Editing a minibinder against a DUF2622 domain-containing protein

The surface this binder covers consists of two helical stretches and their neighbouring loops on a DUF2622 domain-containing protein from Enterobacterales. It offers a tyrosine, a phenylalanine and a threonine to lean on, with charged side chains around them. The binder, an 85-residue minibinder, meets it with several strands and a long loop. All structures and binding changes described here are computational predictions, not experimental observations.

Target sequence: MAIYTVRVVLRGAEWDTYEKLHESMQASGYTREVTSDDGVVFKLPDAEYVTTKSIDVYQVRDEVLRIAKTYNFDPQVLVTEAVQWAWALQKA

Starting binder: GKLLVTVEAKNASDDADKLILPYQKASGKSAIVEAEVSSITGGVAVASAEIDAKDYKILGAAFLTKDFKPASDEEDIVIRKKLIQ

Folding the sequences together gives this model.
């Protein structure tokens, strides 16, 4: 199991298209929130997702690209496996 | 004028619910149209949508389940277009 952060940009899309993307991403196990060790939930920045999966970074990229191509002809997808992370975010 | 877009997917999930069509507006901006699946027969899902005929660039198609999971593979998709008045 590894933690991945994912950033998705739908080029030229309006916010309502992003709302549909969020539904599809959540259905595949990508959330827009992080939970601290003490149980507090924080909201990730716009266009950011997190997932924990047993597949590798290339498979996560391919999965997310397939989802994003539902909504946009030229999406940008960046996937990073987290070794360590830290944040300053607003509570959800 | 309108463009009638009919999409078929072979090997679609029995719970295919909706079609999403990403397209390009005449302005160059991107948009989507949603349509309900009209039939699933022998594993073939069918849906149709209309877009403005000047928004002529269809850039993909995907069938989704009610809970927004993929209901078909991209390579099983066939898109047909017809200009209507």
């Amino acid at each position: 199991m590894a933690i991945y952060t994912v950033r998705v940009v739908l080029r030229g899309a309006e916010w309502d298209t992003y709302e549909k993307l969020h539904e599809s991403m959540q259905a595949s196990g990508y959330t827009r929130e992080v939970t601290s060790d003490d149980g507090v939930v924080f909201k990730l920045p716009d266009a950011e997702y997190v997932t924990t999966k047993s597949i590798d970074v290339y498979q996560v990229r391919d999965e997310v690209l397939r989802i994003a191509k539902t909504y946009n002809f030229d999406p940008q997808v960046l996937v990073t496996e987290a070794v360590q992370w830290a944040w300053a975010l607003q509570k959800a | 004028g309108k463009l009638l877009v009919t999409v078929e997917a072979k090997n679609a999930s029995d719970d295919a619910d909706k079609l999403i069509l990403p397209y390009q507006k005449a302005s160059g901006k991107s948009a989507i149209v949603e349509a309900e699946v009209s039939s699933i027969t022998g594993g073939v899902a069918v849906a149709s949508a209309e877009i403005d005929a000047k928004d002529y660039k269809i850039l993909g198609a995907a069938f989704l389940t009610k809970d927004f999971k993929p209901a078909s593979d991209e390579e099983d998709i066939v898109i047909r277009k017809k200009l209507i008045q």

At the start, binder residues I20, P22, I32, A62 and L64 cover target T70 and Y71, and binder L59 meets target F73. In the binder's loop, F68 lies against target E23 and S24, and K69 against target A27. Salt bridges join binder K25, E34 and D73 to target E14, K20 and R66, respectively. Edits are always to the binder, and each variant is made from and compared with the parent sequence, the best design so far.

1. Would Q24E, D67N, F68K and K69L hurt how this binder sticks to the target? Yes, they are predicted to hurt badly. In the parent sequence, F68 and K69 rest on the target helix carrying E23, S24 and A27, D67 grazes it, and Q24 has no steady partner. The variant cannot be placed reliably on the target, so its contacts cannot tell us which edit is responsible.

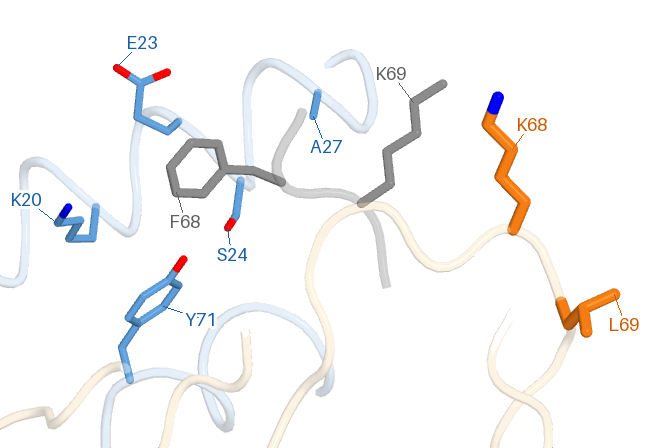
F68K and K69L are overlaid on the parent's pose, with old side chains gray, new ones orange, and target residues including E23, S24 and A27 blue. Here and below, any dashes link polar atoms that lie close in one sampled model; the description keeps to bonds found in a majority of the models.

2. What is the expected binding outcome of I20N, A62N and K69I? Probably much weaker binding, with no dependable bound structure. I20 and A62 both touch target T70, and I20 also reaches target Y71. Polar asparagines may be costly to bury there, though the edit beside target A27 could contribute too.

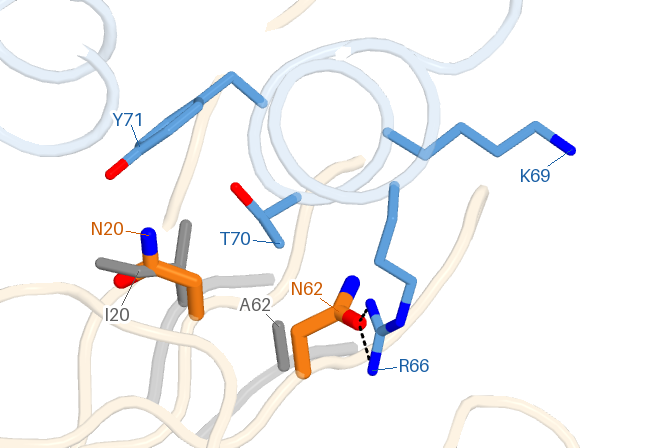
I20N and A62N are shown with target R66, K69, T70 and Y71.

3. Are P22N, L59M and K69M favourable or unfavourable for binding? Strongly favourable, the prediction says. Where P22 touched target Y71, N22 lies against target N72 and hydrogen bonds to the backbone of target F73, something proline's side chain cannot do. The methionines keep the contacts with target F73 and A27. Elsewhere, binder Q24 gains contact with target F73, while binder S30 loses hydrogen bonds to the backbone of target R11 and G12. The new bond at position 22 may help, but no edit is tested alone. This variant becomes the parent sequence.

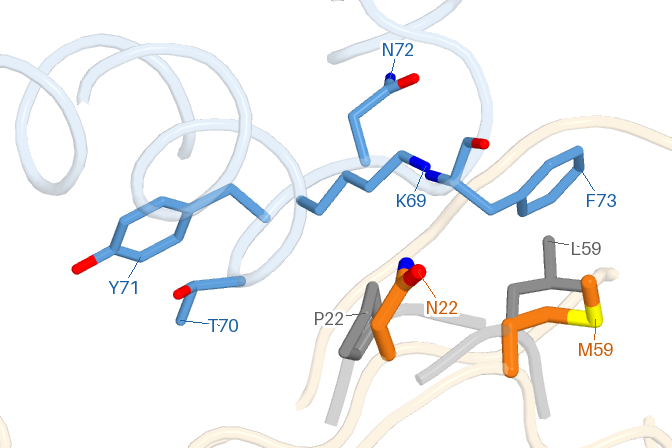
P22N and L59M are shown with target Y71, N72 and F73.

4. What is the expected affinity change for the Q24Y, S30F and F68H variant? A predicted decrease. S30 hydrogen bonded to the backbone of target F73; F30 has no hydroxyl and instead rests against target G12, A13 and N72. Y24 stays on target F73, and H68 stays on target E23 and S24, adding a backbone hydrogen bond to the latter. Binder I32 loses touch with target Y71, so the added bulk may shift the fit.

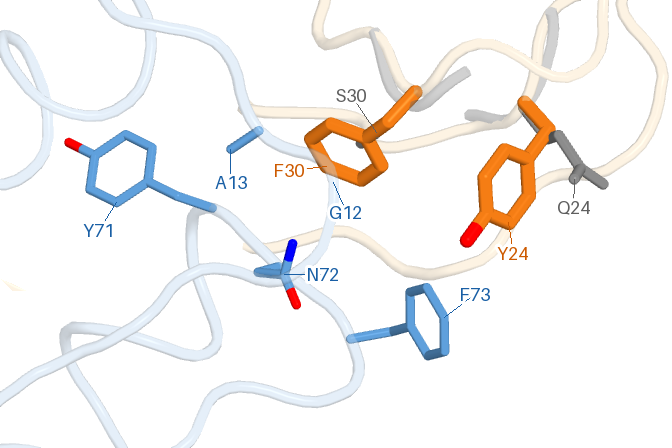
S30F and Q24Y appear near target G12, A13, N72 and F73, with the old binder overlaid on the new pose.

5. Do I20L, S30Q and F68I reduce the binder's affinity for the target? Yes, predicted affinity falls sharply, and no convincing complex emerges. Glutamine may be too long for serine's place beside target N72 and F73. The other edits stay hydrophobic but alter the shapes that fitted against the target's helices.

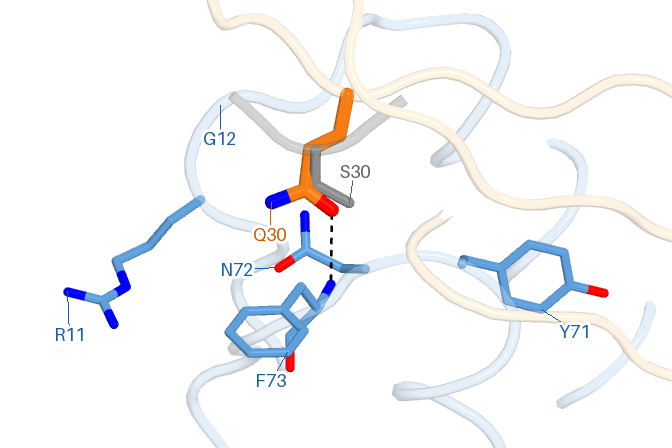
S30Q is shown with target R11, G12, N72 and F73.

6. Would I20D, M59L, F68H and P70R weaken the binder's hold? Yes, a large loss is predicted, with no reliable placement. I20D puts a charge where isoleucine covered target T70 and Y71, and P70R brings a positive side chain near target R66. Either could plausibly be harmful.

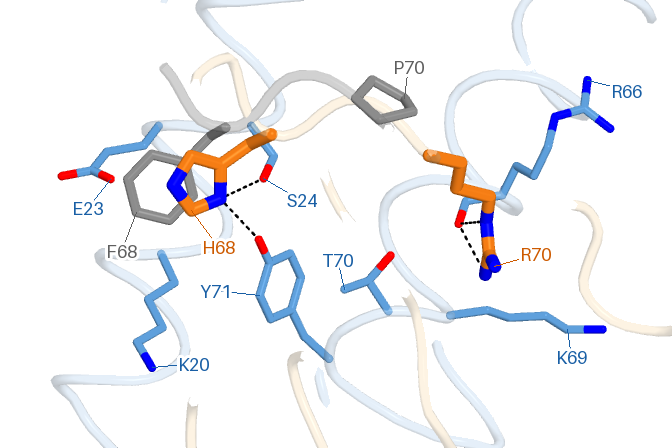
F68H and P70R are shown with target E23, S24 and R66.

7. What binding outcome is expected from I20P, G28Y and M59E? Probably greatly diminished binding. Proline removes a backbone NH and may distort the strand facing target T70 and Y71, while the other edits add bulk and charge near target F73. These remain guesses, since the bound arrangement is uncertain.

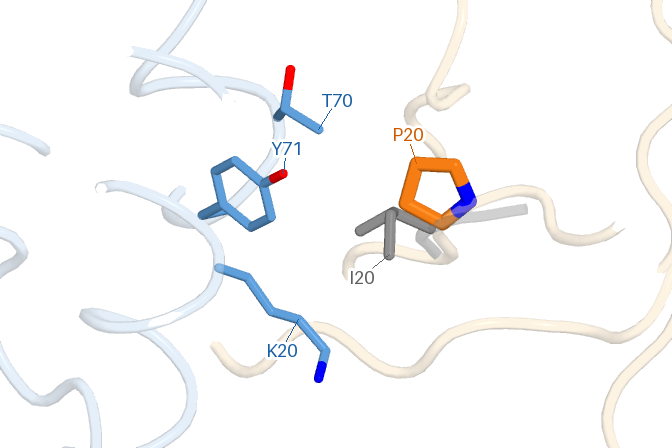
I20P is overlaid on the parent's pose beside target K20, T70 and Y71.

8. Is the combination of N22H, M59D, F68K and M69L favourable or unfavourable for binding? Favourable, by prediction. H22 spreads across target Y71, N72 and F73, and hydrogen bonds to the backbone of target K69 instead of F73. K68 keeps phenylalanine's contact with target E23 and adds a salt bridge to it, plus a backbone hydrogen bond to target S24. D59 and L69 still touch target F73 and A27, and binder S30 regains its backbone bond with target G12. Binder K68 and L69 also appear in the much poorer variant 1, so their value seems to depend on the surrounding sequence. All four edits pass into the parent sequence.

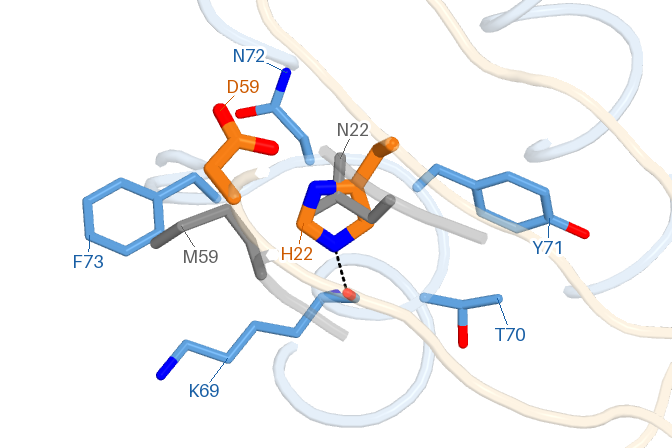
N22H and M59D are shown with target K69, Y71, N72 and F73.

9. What affinity change is expected for S30T, I32Q, E34Y and K68N? A steep computed decrease, without a trustworthy bound structure. The edits remove the charges that paired with target K20 and E23, and put a polar group where I32 met target K20 and Y71. Threonine may also crowd serine's spot by target G12.

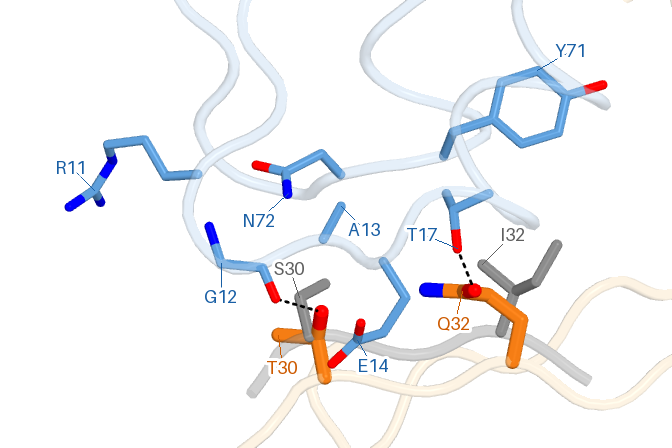
S30T and I32Q are shown with target G12, A13, Y71 and N72.

10. Do A62K, D67N and P70I lower affinity? Yes, modelled affinity drops a long way, and the binder finds no clear position. Lysine may not fit where the small A62 meets target T70, and losing P70, which leans on target R66, may loosen the binder's loop.

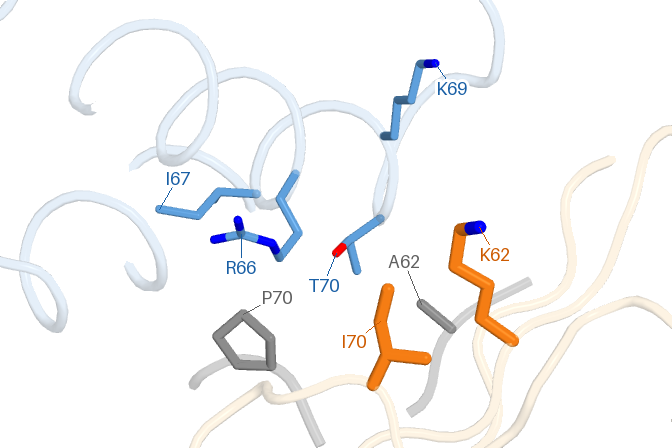
A62K and P70I are shown with target R66, I67, K69 and T70.

11. Would D17V, T41K and Y56N hurt binding? No, the prediction shows no real effect. None of these positions makes lasting contact with the target before or after, which probably explains their tolerance. The parent sequence stays as it is.

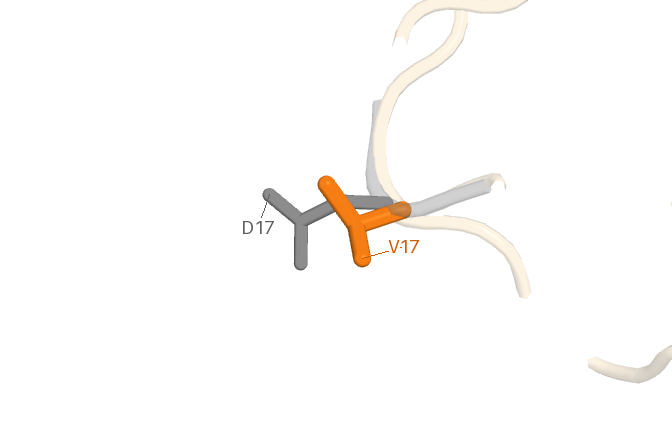
D17V is shown, with no target residue near enough to draw.

12. What is the expected outcome of I20E, K29A, L69A and E74D? Probably far poorer binding, with no settled complex. Glutamate brings charge to isoleucine's site on target T70 and Y71, and alanine offers target A27 less surface. The shorter D74 may struggle to keep E74's salt bridge to target K69.

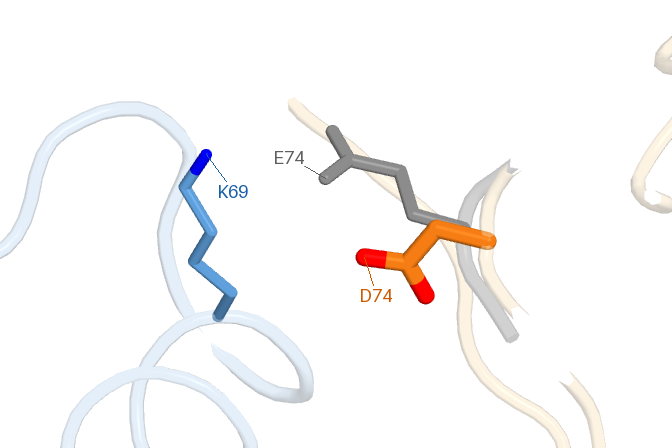
E74D is overlaid on the parent's pose next to target K69.

13. Are V7A, D59K and K68G favourable or unfavourable? Very unfavourable for predicted binding, and the placement is uncertain. Glycine cannot make K68's salt bridge to target E23, and D59K reverses the charge beside target F73. V7 has no steady target contact, so any effect there may act through the binder's fold.

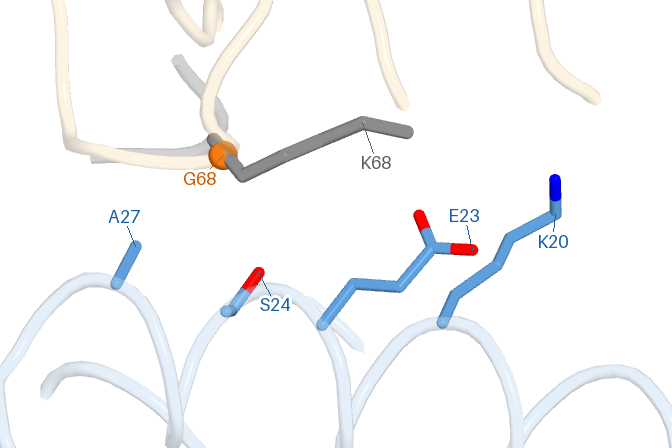
K68G is shown with target K20, E23, S24 and A27.

14. How is affinity expected to change with H22A, L64F and K68N? A large decrease is predicted. A22 touches only target Y71, giving up histidine's hydrogen bond and wider reach. F64 loses leucine's contact with target T70, and N68 trades the salt bridge to target E23 for a hydrogen bond. Each loss could contribute.

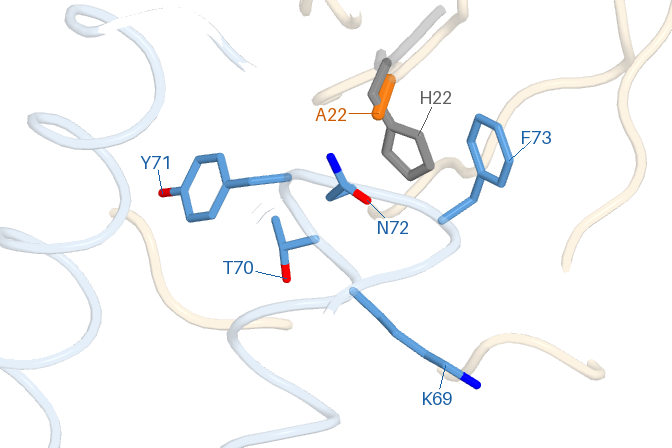
H22A is shown with target K69, Y71, N72 and F73.

15. Do I20F, K29D and D73N reduce affinity? Yes, computed affinity seems to fall greatly. F20 keeps the contacts with target T70 and Y71 and even reaches target K20, but N73 makes only a hydrogen bond to target R66 where D73 made a salt bridge. K29D also puts a negative charge where lysine brushed target E14. Poorer charge matching is a plausible cause, though the larger ring may share the blame.

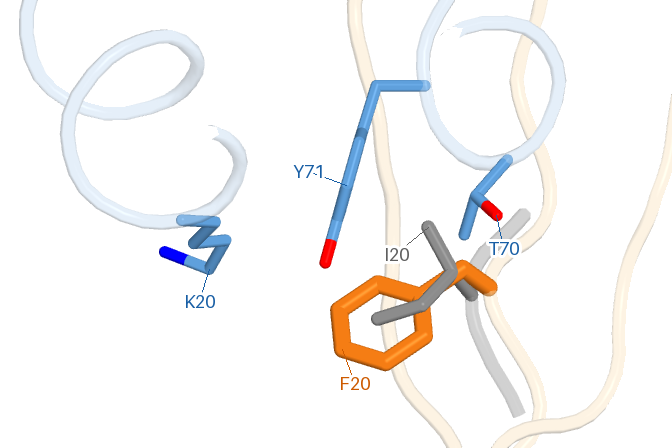
I20F is shown with target K20, T70 and Y71.

16. Would Q24E, D59L and Q85N hurt how the binder sticks? Yes, they are predicted to hurt a great deal. L59 touches target F73 as D59 did, and positions 24 and 85 have no steady partner either way, so the edited residues' contacts do not explain the drop. The effect may be indirect: binder H22 loses its hydrogen bond to target K69, and binder S30 swaps close packing with target G12 and A13 for hydrogen bonds to their backbone.

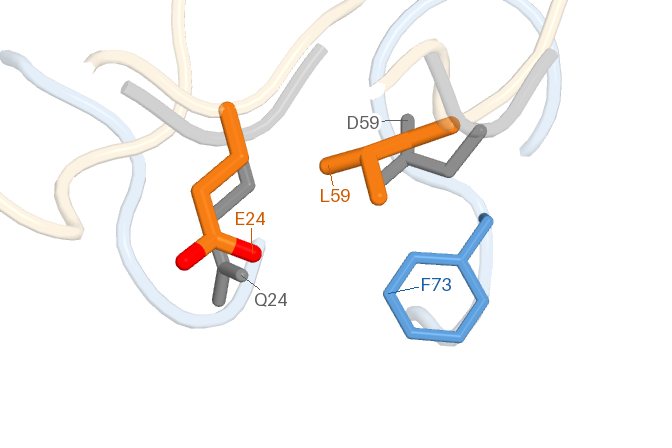
D59L and Q24E are shown with target F73.

The best design overall is variant 8, predicted to bind far better than the start. Its net edits are P22H, L59D, F68K and K69L.

Final binder: GKLLVTVEAKNASDDADKLILHYQKASGKSAIVEAEVSSITGGVAVASAEIDAKDYKIDGAAFLTKDKLPASDEEDIVIRKKLIQ

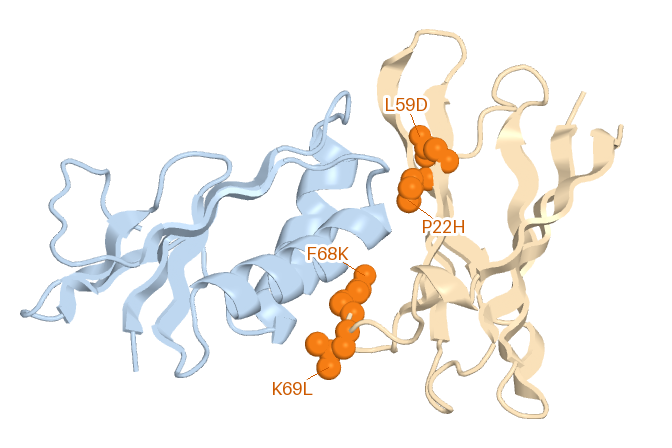
The final complex shows the target in pale blue and the binder in pale orange, with side chains that differ from the start as orange spheres.

So what does this target want? The predictions favour nonpolar cover for target T70 and Y71, supplied by binder I20, I32, L64 and a small A62. Every variant that replaces I20 fares far worse, although each carries other edits too. Beside that patch, they favour a residue at binder position 22 that both packs and hydrogen bonds to the target backbone, as histidine does, and a small serine at 30. Binder D59 and L69 suit target F73 and A27 in the final design, but neither is shown to help alone.

Around the edges, the predictions favour matched charges: binder K25, E34, K68, D73 and E74 opposite target E14, K20, E23, R66 and K69, respectively. They argue against removing those pairings, putting polar or bulky side chains into the nonpolar patch, enlarging position 30, or trimming position 22 to alanine.